# Fitting a Two-Helix Minibinder to a GP-PDE Domain

## The starting design and how it sits

The target is a GP-PDE domain-containing protein from Bacillaceae. The binder is a minibinder of 63 residues, and its contacts with the target come from two helices. Every structure and outcome here is a computed prediction, not a measurement, so real binding could turn out differently.

Target sequence: MTYIFAHRGSSKDCPENTMAAFKKAFEDGADGIELDVQLSKDGVPVIIHDEKLDRTTNTKGNVADFTYEELTKIDAGSWFSKKFGSEHVPSLQMFLEWIAPLPILLNIELKNNVIEYSGLEDKTLQLLHQYGMEKRTVISSFNHYSLVKIRKMNPYIETAPLYSSGIFEPWEYVRAVCSQSAHPNYKSLHPYILEGFKRHNIPIRPYTVNSQKWMAYLFEWGIEAIITDYPIIARNVRNGDGPAPKGRFLQKWW

Starting binder sequence: MTDEEIRERMKRLEAEYEEAQREYFRATSPDSGASPAEKRAAFERAARVFKEMVDLRNEARRR

Modelled complex:
């Protein structure tokens, strides 16, 4: 069975990376939640995608320039819809307290490829340990050095390199960065690459799979998961309500 | 346990998890008519099967 991870929560129905979006993802029957983690000025892990507050809040500025207390007062929902005006930037701790008793998987993306957040890896691992979430969490990042660092700190936590471009023999690269799985851009997944990951027994969770044709195709391969903005549509396609996979869809490349 | 036995056990757990998850969301639907006890029983089943799946995945990866 291919798992369905809700990208930043149920981000088409609720404001991304908010408690509302995460609760909705669970209600929609997502098998996992994907979210983005950064640090506040005072070193608190917070859940937000962009390094700046501008796109998803009523405030401008860099996340790293605000204390967590200041972030809790910022409206993170009204940009999406007025009915979410009570949503704020969540802490990772707040999220983990909510998710820990629930039967759902977690993918944490560390947003440390543009801004180096000293202590982000350690604080994330400490919180995962505190809430007993280590065994059902995968940590991903575009900063692959950070994944190597995490594996040295905790050799039992699953890590996965995020990448956008095609990589030559990406199963060798996953091993080189001490990881167990990969989070490729779905457009890089030609049949040769899918076969290689399967042959090398490396699970993949491609992002961001929003096309029903791509969902049906990847479900046919039996990959580990998809990361999607549409968990309900994905669940319907997995149950046989989606379009049949088409043989010409990727075969023109190979 | 062999790789085939692990794979077969995972298949059975995944099927049971999917069924338990469906029952839970059916029971929590506004129009379901399910009792609080039925909702709790459905949740506890989903949580138990999920934990077994996670434990088996982690055991398989250590090998």
């Amino acid at each position: 069975m291919t798992y369905i991870f809700a990208h930043r929560g149920s981000s088409k129905d609720c404001p991304e990376n908010t408690m509302a979006a995460f609760k909705k993802a669970f209600e929609d029957g997502a098998d996992g939640i994907e979210l983005d983690v950064q640090l506040s000025k005072d070193g608190v892990p917070v859940i937000i995608h962009d390094e700046k507050l501008d796109r998803t809040t009523n405030t401008k500025g860099n996340v790293a320039d605000f204390t967590y207390e200041e972030l809790t007062k910022i409206d993170a929902g009204s940009w999406f819809s007025k009915k979410f005006g009570s949503e704020h930037v969540p802490s990772l701790q707040m999220f983990l307290e909510w998710i820990a008793p629930l039967p759902i998987l977690l993918n944490i993306e560390l947003k440390n490829n543009v801004i180096e957040y000293s202590g982000l890896e350690d604080k994330t691992l400490q919180l995962l340990h505190q809430y007993g979430m280590e065994k059902r969490t995968v940590i991903s990042s575009f900063n692959h050095y950070s994944l190597v660092k995490i594996r040295k700190m905790n050799p039992y936590i699953e890590t996965a390199p995020l990448y956008s471009s095609g990589i030559f023999e990406p199963w060798e690269y996953v091993r080189a960065v001490c990881s167990q799985s990969a989070h490729p851009n779905y457009k890089s997944l030609h049949p040769y690459i899918l076969e290689g990951f399967k042959r090398h027994n490396i699970p993949i969770r491609p992002y961001t799979v929003n096309s029903q044709k791509w969902m049906a195709y990847l479900f046919e391969w039996g990959i580990e998961a998809i990361i999607t903005d549409y968990p309900i549509i994905a669940r319907n396609v997995r149950n046989g309500d989606g379009p049949a996979p088409k043989g010409r869809f990727l075969q023109k490349w190979w | 346990m062999t790789d085939e036995e692990i794979r077969e056990r995972m298949k059975r757990l995944e099927a049971e998890y999917e069924e338990a998850q469906r029952e839970y969301f059916r029971a929590t639907s506004p129009d379901s008519g399910a009792s609080p006890a039925e909702k709790r029983a459905a949740f506890e089943r989903a949580a138990r099967v999920f934990k077994e799946m996670v434990d088996l995945r982690n055991e398989a990866r250590r090998r």

On the binder's helix 1, Glu14 hydrogen-bonds to the target's Tyr3 and to the backbone of its Met1, while Glu18 packs against Met1. Gln21 hydrogen-bonds to the backbone of target Gly29, and Tyr17 to that of Pro103. Tyr24 and Phe25 both lie against target Phe26.

On helix 2, binder Phe43 and Phe50 cover the target's 102–105 stretch. Met53 rests on Tyr3, and Val54 and Asn58 meet Lys135. Arg57 and Arg61 form salt bridges with acidic target residues. Each trial below changes the running best, which at first is this design.

## Trial 1: R57A

Would ordering R57A give me a better binder than I have now?

No, a much worse binder is predicted, and the starting design stays the running best. Arg57, on helix 2, packs on the target's Tyr3 and forms a salt bridge with its Glu224. The model finds no reliable placement for the variant, so its new contacts are unknown. Ala is short and uncharged and cannot pair with Glu224, which probably accounts for much of the loss.

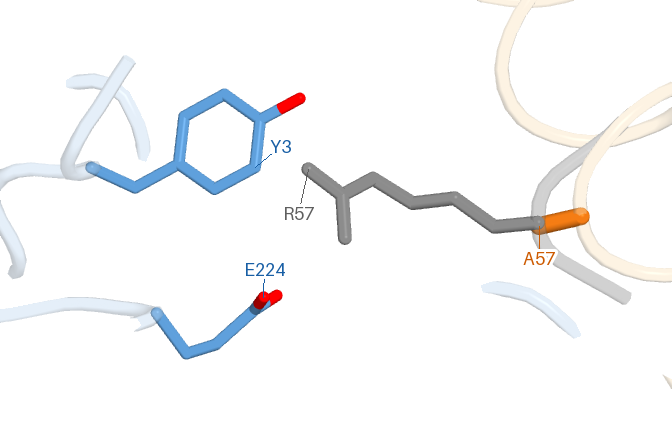
Close-up of R57A laid onto the earlier design's pose, with the old side chain gray, the new one orange, and target residues Tyr3 and Glu224 blue. The close-ups each come from a single predicted structure, whose polar contacts are dashed; some don't hold up in repeat predictions, and the text doesn't count them.

## Trial 2: F43Y/R57Q

When you have a moment, I would like to know how the F43Y/R57Q variant compares with the running best in its affinity for the target.

It is predicted to fall short of the running best, so neither change is kept. Phe43, on helix 2, packs on target Leu102 and Pro103, and Arg57 holds Glu224. No dependable pose is available for the pair. Gln keeps some length and polarity but lacks Arg's charge, a likely cost. How much Tyr43 contributes cannot be separated here.

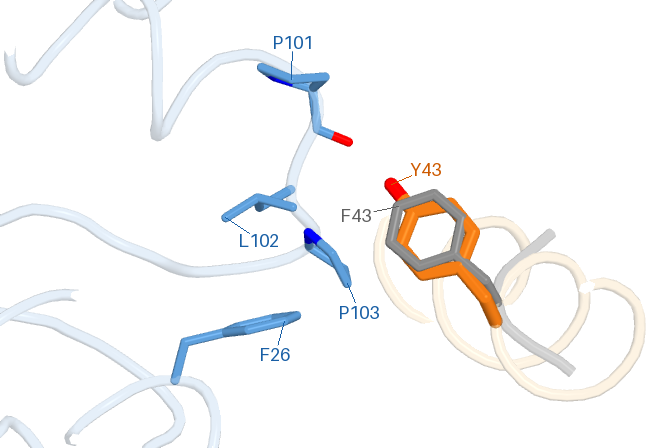
Close-up of F43Y, with target residues Phe26, Pro101, Leu102 and Pro103.

## Trial 3: F50R

Would the binder bind better or worse after F50R?

Much worse, by the model's estimate, and the running best is unchanged. Phe50 sits on helix 2 and packs against four target residues: Pro103, Ile104, Leu105 and Arg136. The variant's own contacts cannot be read with confidence. A positive charge is probably a poor replacement for an aromatic ring among these greasy side chains, with Arg136 also positive.

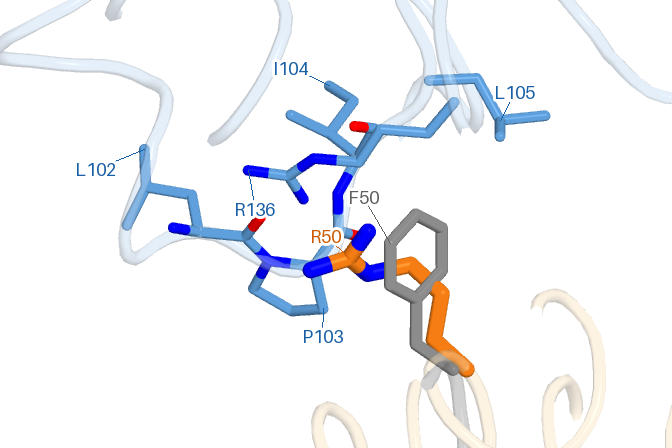
Close-up of F50R laid onto the earlier design's pose, with target residues Leu102, Pro103, Ile104, Leu105 and Arg136.

## Trial 4: F43S

Could you kindly advise me whether F43S weakens or strengthens the grip of this binder on the target?

It weakens the predicted grip, and Phe43 stays. This trial changes position 43 alone, where Phe packs on the target's Leu102 and Pro103. The modelled complex is too uncertain to show what Ser does instead. Ser is small and polar, so it likely leaves those two nonpolar residues poorly covered.

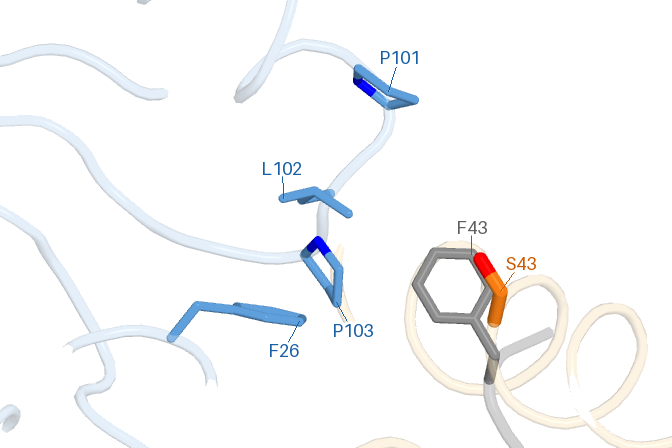
Close-up of F43S, with target residues Phe26, Pro101, Leu102 and Pro103.

## Trial 5: R62K

Would ordering R62K give me a better binder than I have now?

No, an equivalent binder is expected, and the running best keeps Arg62. This residue is near the end of helix 2 and has no lasting contact with the target, either as Arg or as Lys. The change also preserves the positive charge, so a neutral result is unsurprising.

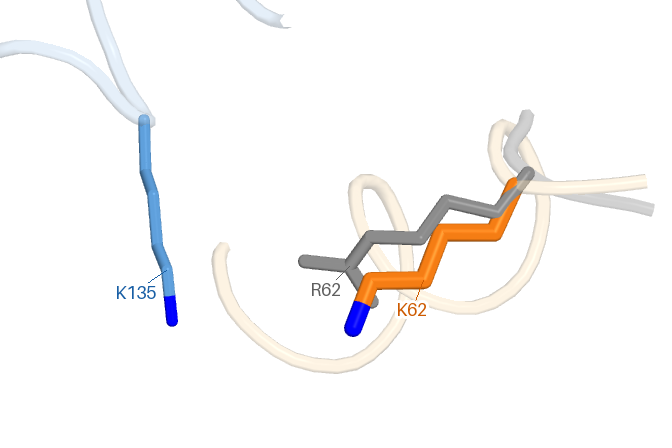
Close-up of R62K, with target residue Lys135.

## Trial 6: Y24Q/F43G

When you have a moment, I would like to know how the Y24Q/F43G variant compares with the running best in its affinity for the target.

It falls far short in the prediction, and both changes are dropped. Tyr24, on helix 1, packs on target Phe26, while Phe43, on helix 2, packs on Leu102 and Pro103. The variant's placement is not trustworthy. Two aromatic rings disappear at once, which probably strips away nonpolar contact, but the trial cannot divide the loss between them.

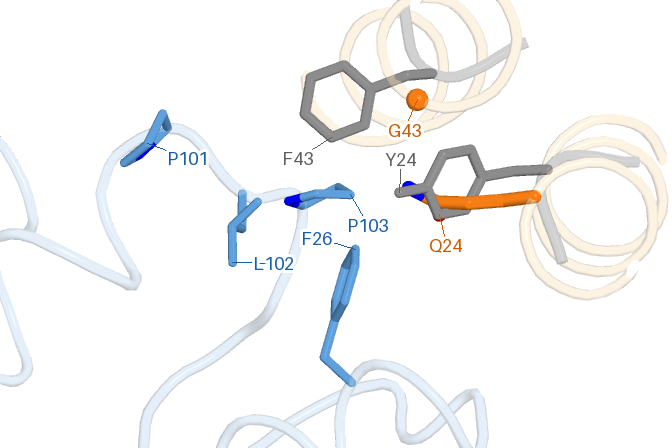
Close-up of Y24Q/F43G, with target residues Phe26, Pro101, Leu102 and Pro103.

## Trial 7: V54I

Would the binder bind better or worse after V54I?

Neither; it should be similar, according to the model, and Val54 remains. On helix 2, Val54 packs against the target's Lys135 and Arg136, and Ile54 meets the same two residues. Ile is only slightly larger and just as nonpolar, so the extra bulk seems to bring nothing new.

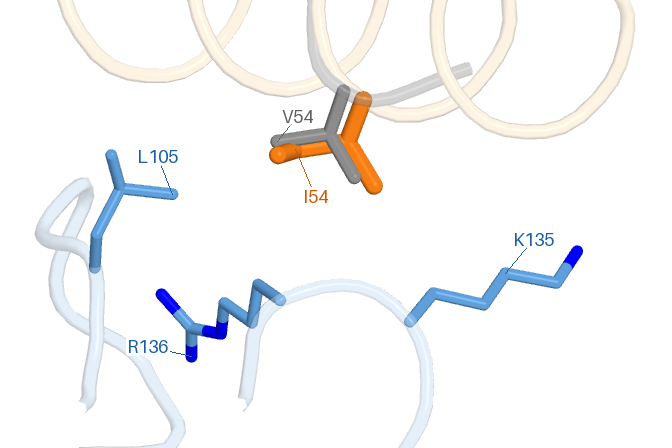
Close-up of V54I, with target residues Leu105, Lys135 and Arg136.

## Trial 8: Y24H/F50L

Could you kindly advise me whether Y24H/F50L weakens or strengthens the grip of this binder on the target?

It weakens the computed grip severely, and neither change is adopted. Tyr24 covers target Phe26 from helix 1, and Phe50 packs on Pro103, Ile104, Leu105 and Arg136 from helix 2. There is no clear view of the new contacts. Leu is nonpolar but has no ring, so it may fill this site less well; His24 could be equally responsible.

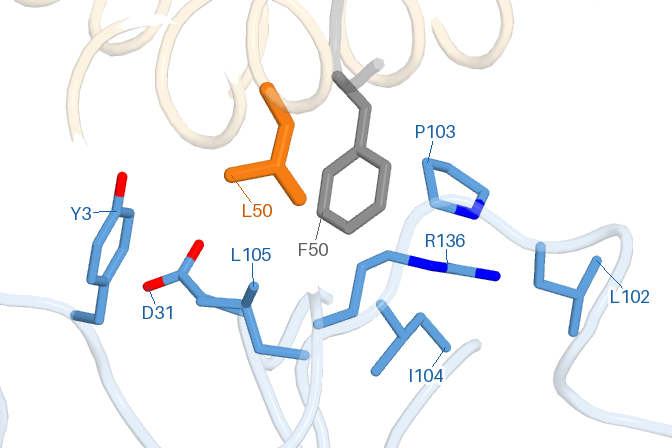
Close-up of F50L, with target residues Tyr3, Asp31, Leu102, Pro103, Ile104, Leu105 and Arg136.

## Trial 9: F50M/R61H

Would ordering F50M/R61H give me a better binder than I have now?

No, a far worse binder is predicted, and the running best still has Phe50 and Arg61. Both lie on helix 2. Phe50 packs on the 103–105 stretch and Arg136, while Arg61 bridges to target Glu158 and Glu224, with Arg205 close by. The variant cannot be positioned with confidence. Losing the ring, the strong positive charge, or both may be to blame.

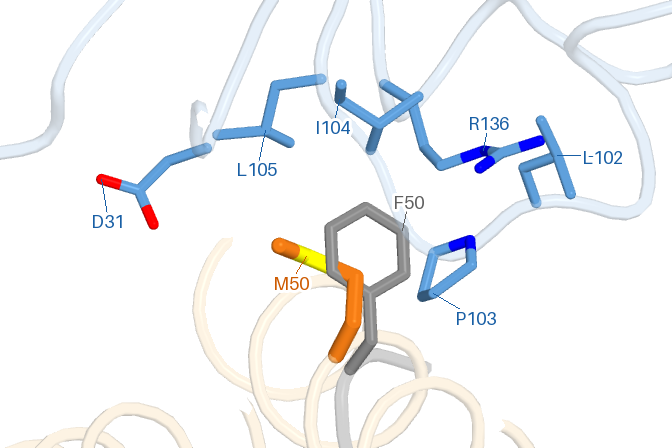
Close-up of F50M, with target residues Asp31, Leu102, Pro103, Ile104, Leu105 and Arg136.

## Trial 10: E18P/Q21K

When you have a moment, I would like to know how the E18P/Q21K variant compares with the running best in its affinity for the target.

It outperforms the running best in the prediction, so both changes are carried forward. On helix 1, Pro18 still packs on target Met1, as Glu18 did. Lys21 keeps Gln21's hydrogen bond to the backbone of Gly29, adds one to that of Ala30, and forms a salt bridge with Asp31. That new charge pairing plausibly helps, though the two changes are not tested apart.

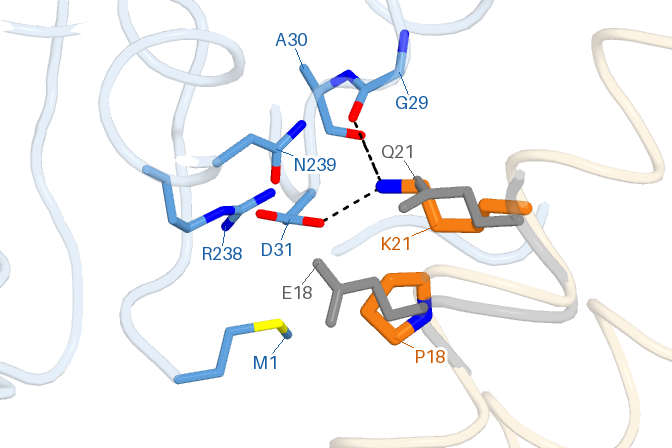
Close-up of E18P/Q21K, with target residues Met1, Gly29, Ala30, Asp31, Arg238 and Asn239.

## Trial 11: N58R/R61Y

Would the binder bind better or worse after N58R/R61Y?

Worse, apparently, in the model's view, so Asn58 and Arg61 stay. Arg58 holds the backbone of target Lys135, as Asn58 did, and adds that of Tyr156. Tyr61 reaches Asn201, Pro203 and Glu224, but Arg61's salt bridge with Glu158 is gone, and binder Val54 no longer packs on Lys135. Losing the charge pair may outweigh the new contacts, though the blame cannot be assigned to one change.

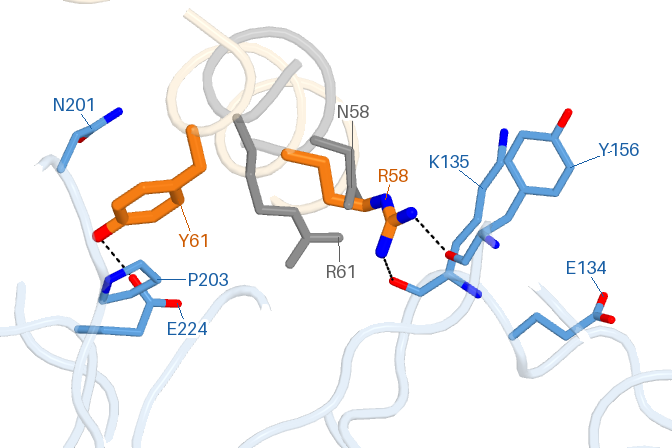
Close-up of N58R/R61Y, with the old binder laid onto the new pose and target residues Glu134, Lys135, Tyr156, Asn201, Pro203 and Glu224.

## Trial 12: Y24D

Could you kindly advise me whether Y24D weakens or strengthens the grip of this binder on the target?

It weakens the modelled grip by a large margin, and Tyr24 is retained. Here position 24, on helix 1, changes alone. Tyr24 packs on target Phe26; what Asp24 touches cannot be said with any certainty. Asp is small and negatively charged, probably a poor partner for an aromatic side chain.

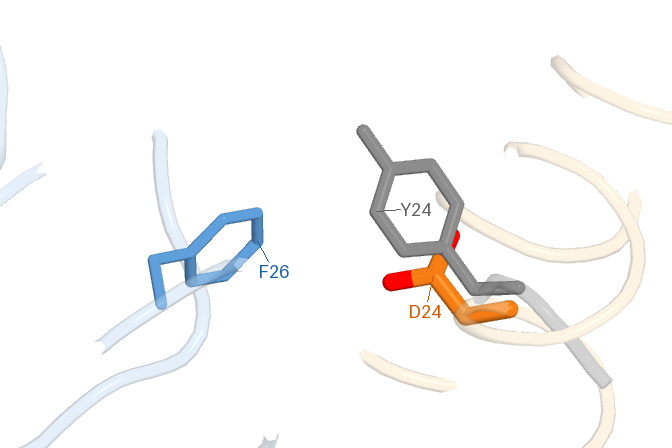
Close-up of Y24D, with target residue Phe26.

## Trial 13: N58S

Would ordering N58S give me a better binder than I have now?

Yes, a better binder is predicted, and Ser58 joins the running best. On helix 2, Asn58 packs on target Lys135 and hydrogen-bonds to its backbone. Ser58 keeps the packing but loses the hydrogen bond. The listed contacts therefore do not explain the gain.

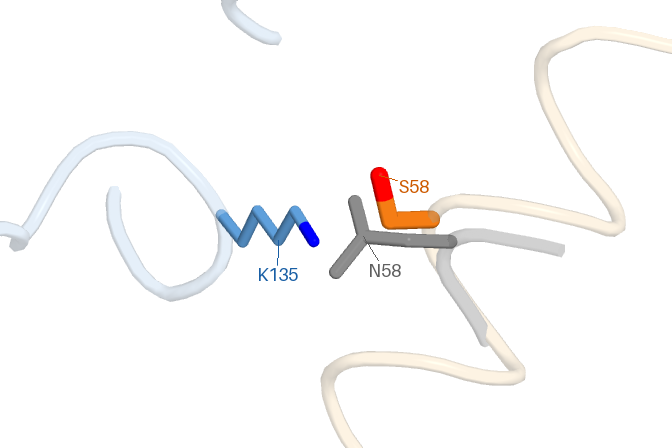
Close-up of N58S, with target residue Lys135.

## Trial 14: R62N

When you have a moment, I would like to know how the R62N variant compares with the running best in its affinity for the target.

It is expected to outperform the running best, and Asn62 is carried forward. In the current design, Arg62 packs on target Tyr156, and Asn62 does the same. The difference appears next door, where binder Arg61 now also packs on Glu158 and Gln180. That fuller contact may be the source of the gain.

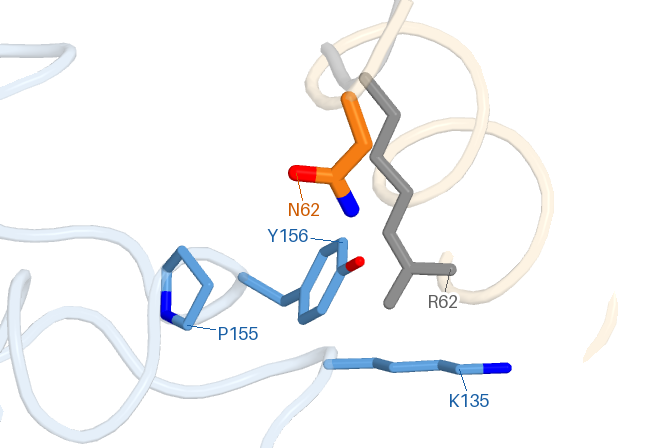
Close-up of R62N, with target residues Lys135, Pro155 and Tyr156.

## Trial 15: F25W

Would the binder bind better or worse after F25W?

Neither; the prediction is about level, and Phe25 stays. On helix 1, Phe25 packs on target Phe26, whereas Trp25 packs on Arg235 instead. One aromatic contact is traded for another, and the two appear to balance.

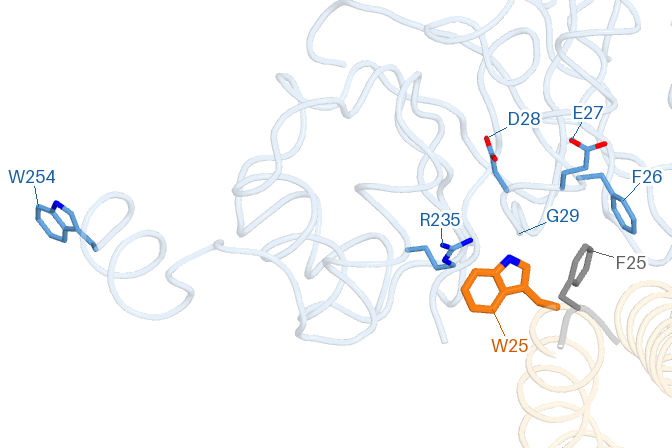
Close-up of F25W, with target residues Phe26, Glu27, Asp28, Gly29, Arg235 and Trp254.

## Trial 16: R61G

Could you kindly advise me whether R61G weakens or strengthens the grip of this binder on the target?

It weakens the predicted grip greatly, so Arg61 is kept. On helix 2, Arg61 packs on the target's Glu158 and Gln180 and forms a salt bridge with Glu158. Gly61 makes no lasting contact at all. With no side chain to reach out or carry charge, Gly likely gives up everything Arg61 provides.

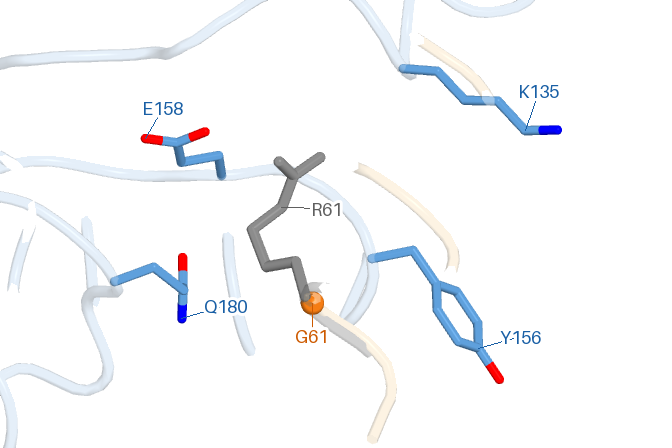
Close-up of R61G, with target residues Lys135, Tyr156, Glu158 and Gln180.

## Trial 17: P18Q

Would ordering P18Q give me a better binder than I have now?

Yes, a better binder is predicted, and Gln18 enters the running best. On helix 1, Pro18 packs on target Met1. Gln18 keeps that contact and adds a hydrogen bond to Asp31, a likely benefit of its polar side chain. Elsewhere, binder Glu14 gains contact with Tyr3 and Tyr17 packs on Pro103, while Asn62 loses its packing on Tyr156.

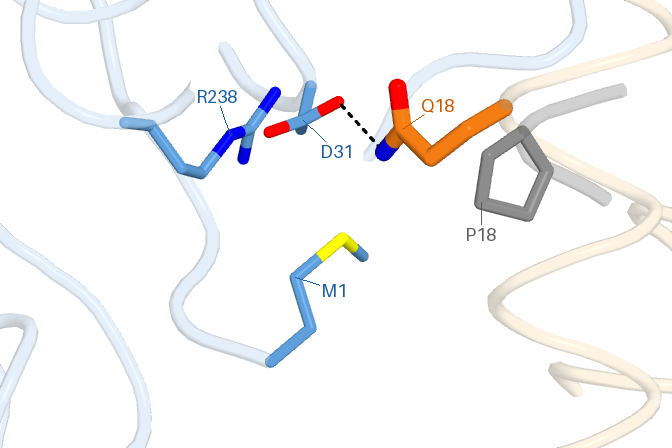
Close-up of P18Q, with target residues Met1, Asp31 and Arg238.

## The final design

The overall best is the design from this last trial. It differs from the start by E18Q, Q21K, N58S and R62N, and is predicted to bind far better than the starting design.

Final binder sequence: MTDEEIRERMKRLEAEYQEAKREYFRATSPDSGASPAEKRAAFERAARVFKEMVDLRSEARNR

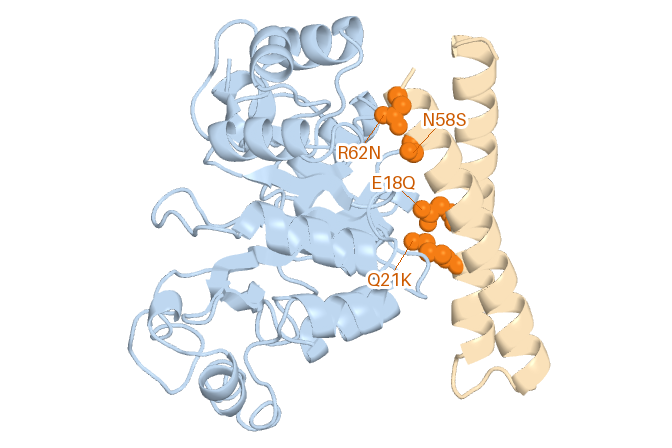
The whole final complex, with the target pale blue, the binder pale orange, and the side chains that differ from the start shown as orange spheres.

## What this target wants from a binder

The predictions favor aromatic side chains at the nonpolar part of the site. Phe50 should face Pro103, Ile104 and Leu105: Arg alone is much worse there, and Leu and Met also fail, though each arrives with another change. Phe43 suits Leu102 and Pro103, since Ser alone is worse. Tyr24 suits Phe26, since Asp alone is much worse. Position 25 is more forgiving, accepting Phe or Trp.

They also favor positive charge opposite the target's acidic residues. Arg57 serves Glu224 and Arg61 serves Glu158; replacing either with a small, uncharged residue is predicted to be very costly. Lys21 pairs with Asp31, although its gain is shared with E18P. At position 18, Gln is favored over Pro.

Around the edge, smaller changes suffice. Ser is favored over Asn at position 58 for reasons the contacts leave open, Asn over Arg at position 62, and Val or Ile serves equally at 54. Above all, avoid placing charge or small polar groups where the rings sit, and avoid trimming the two arginines.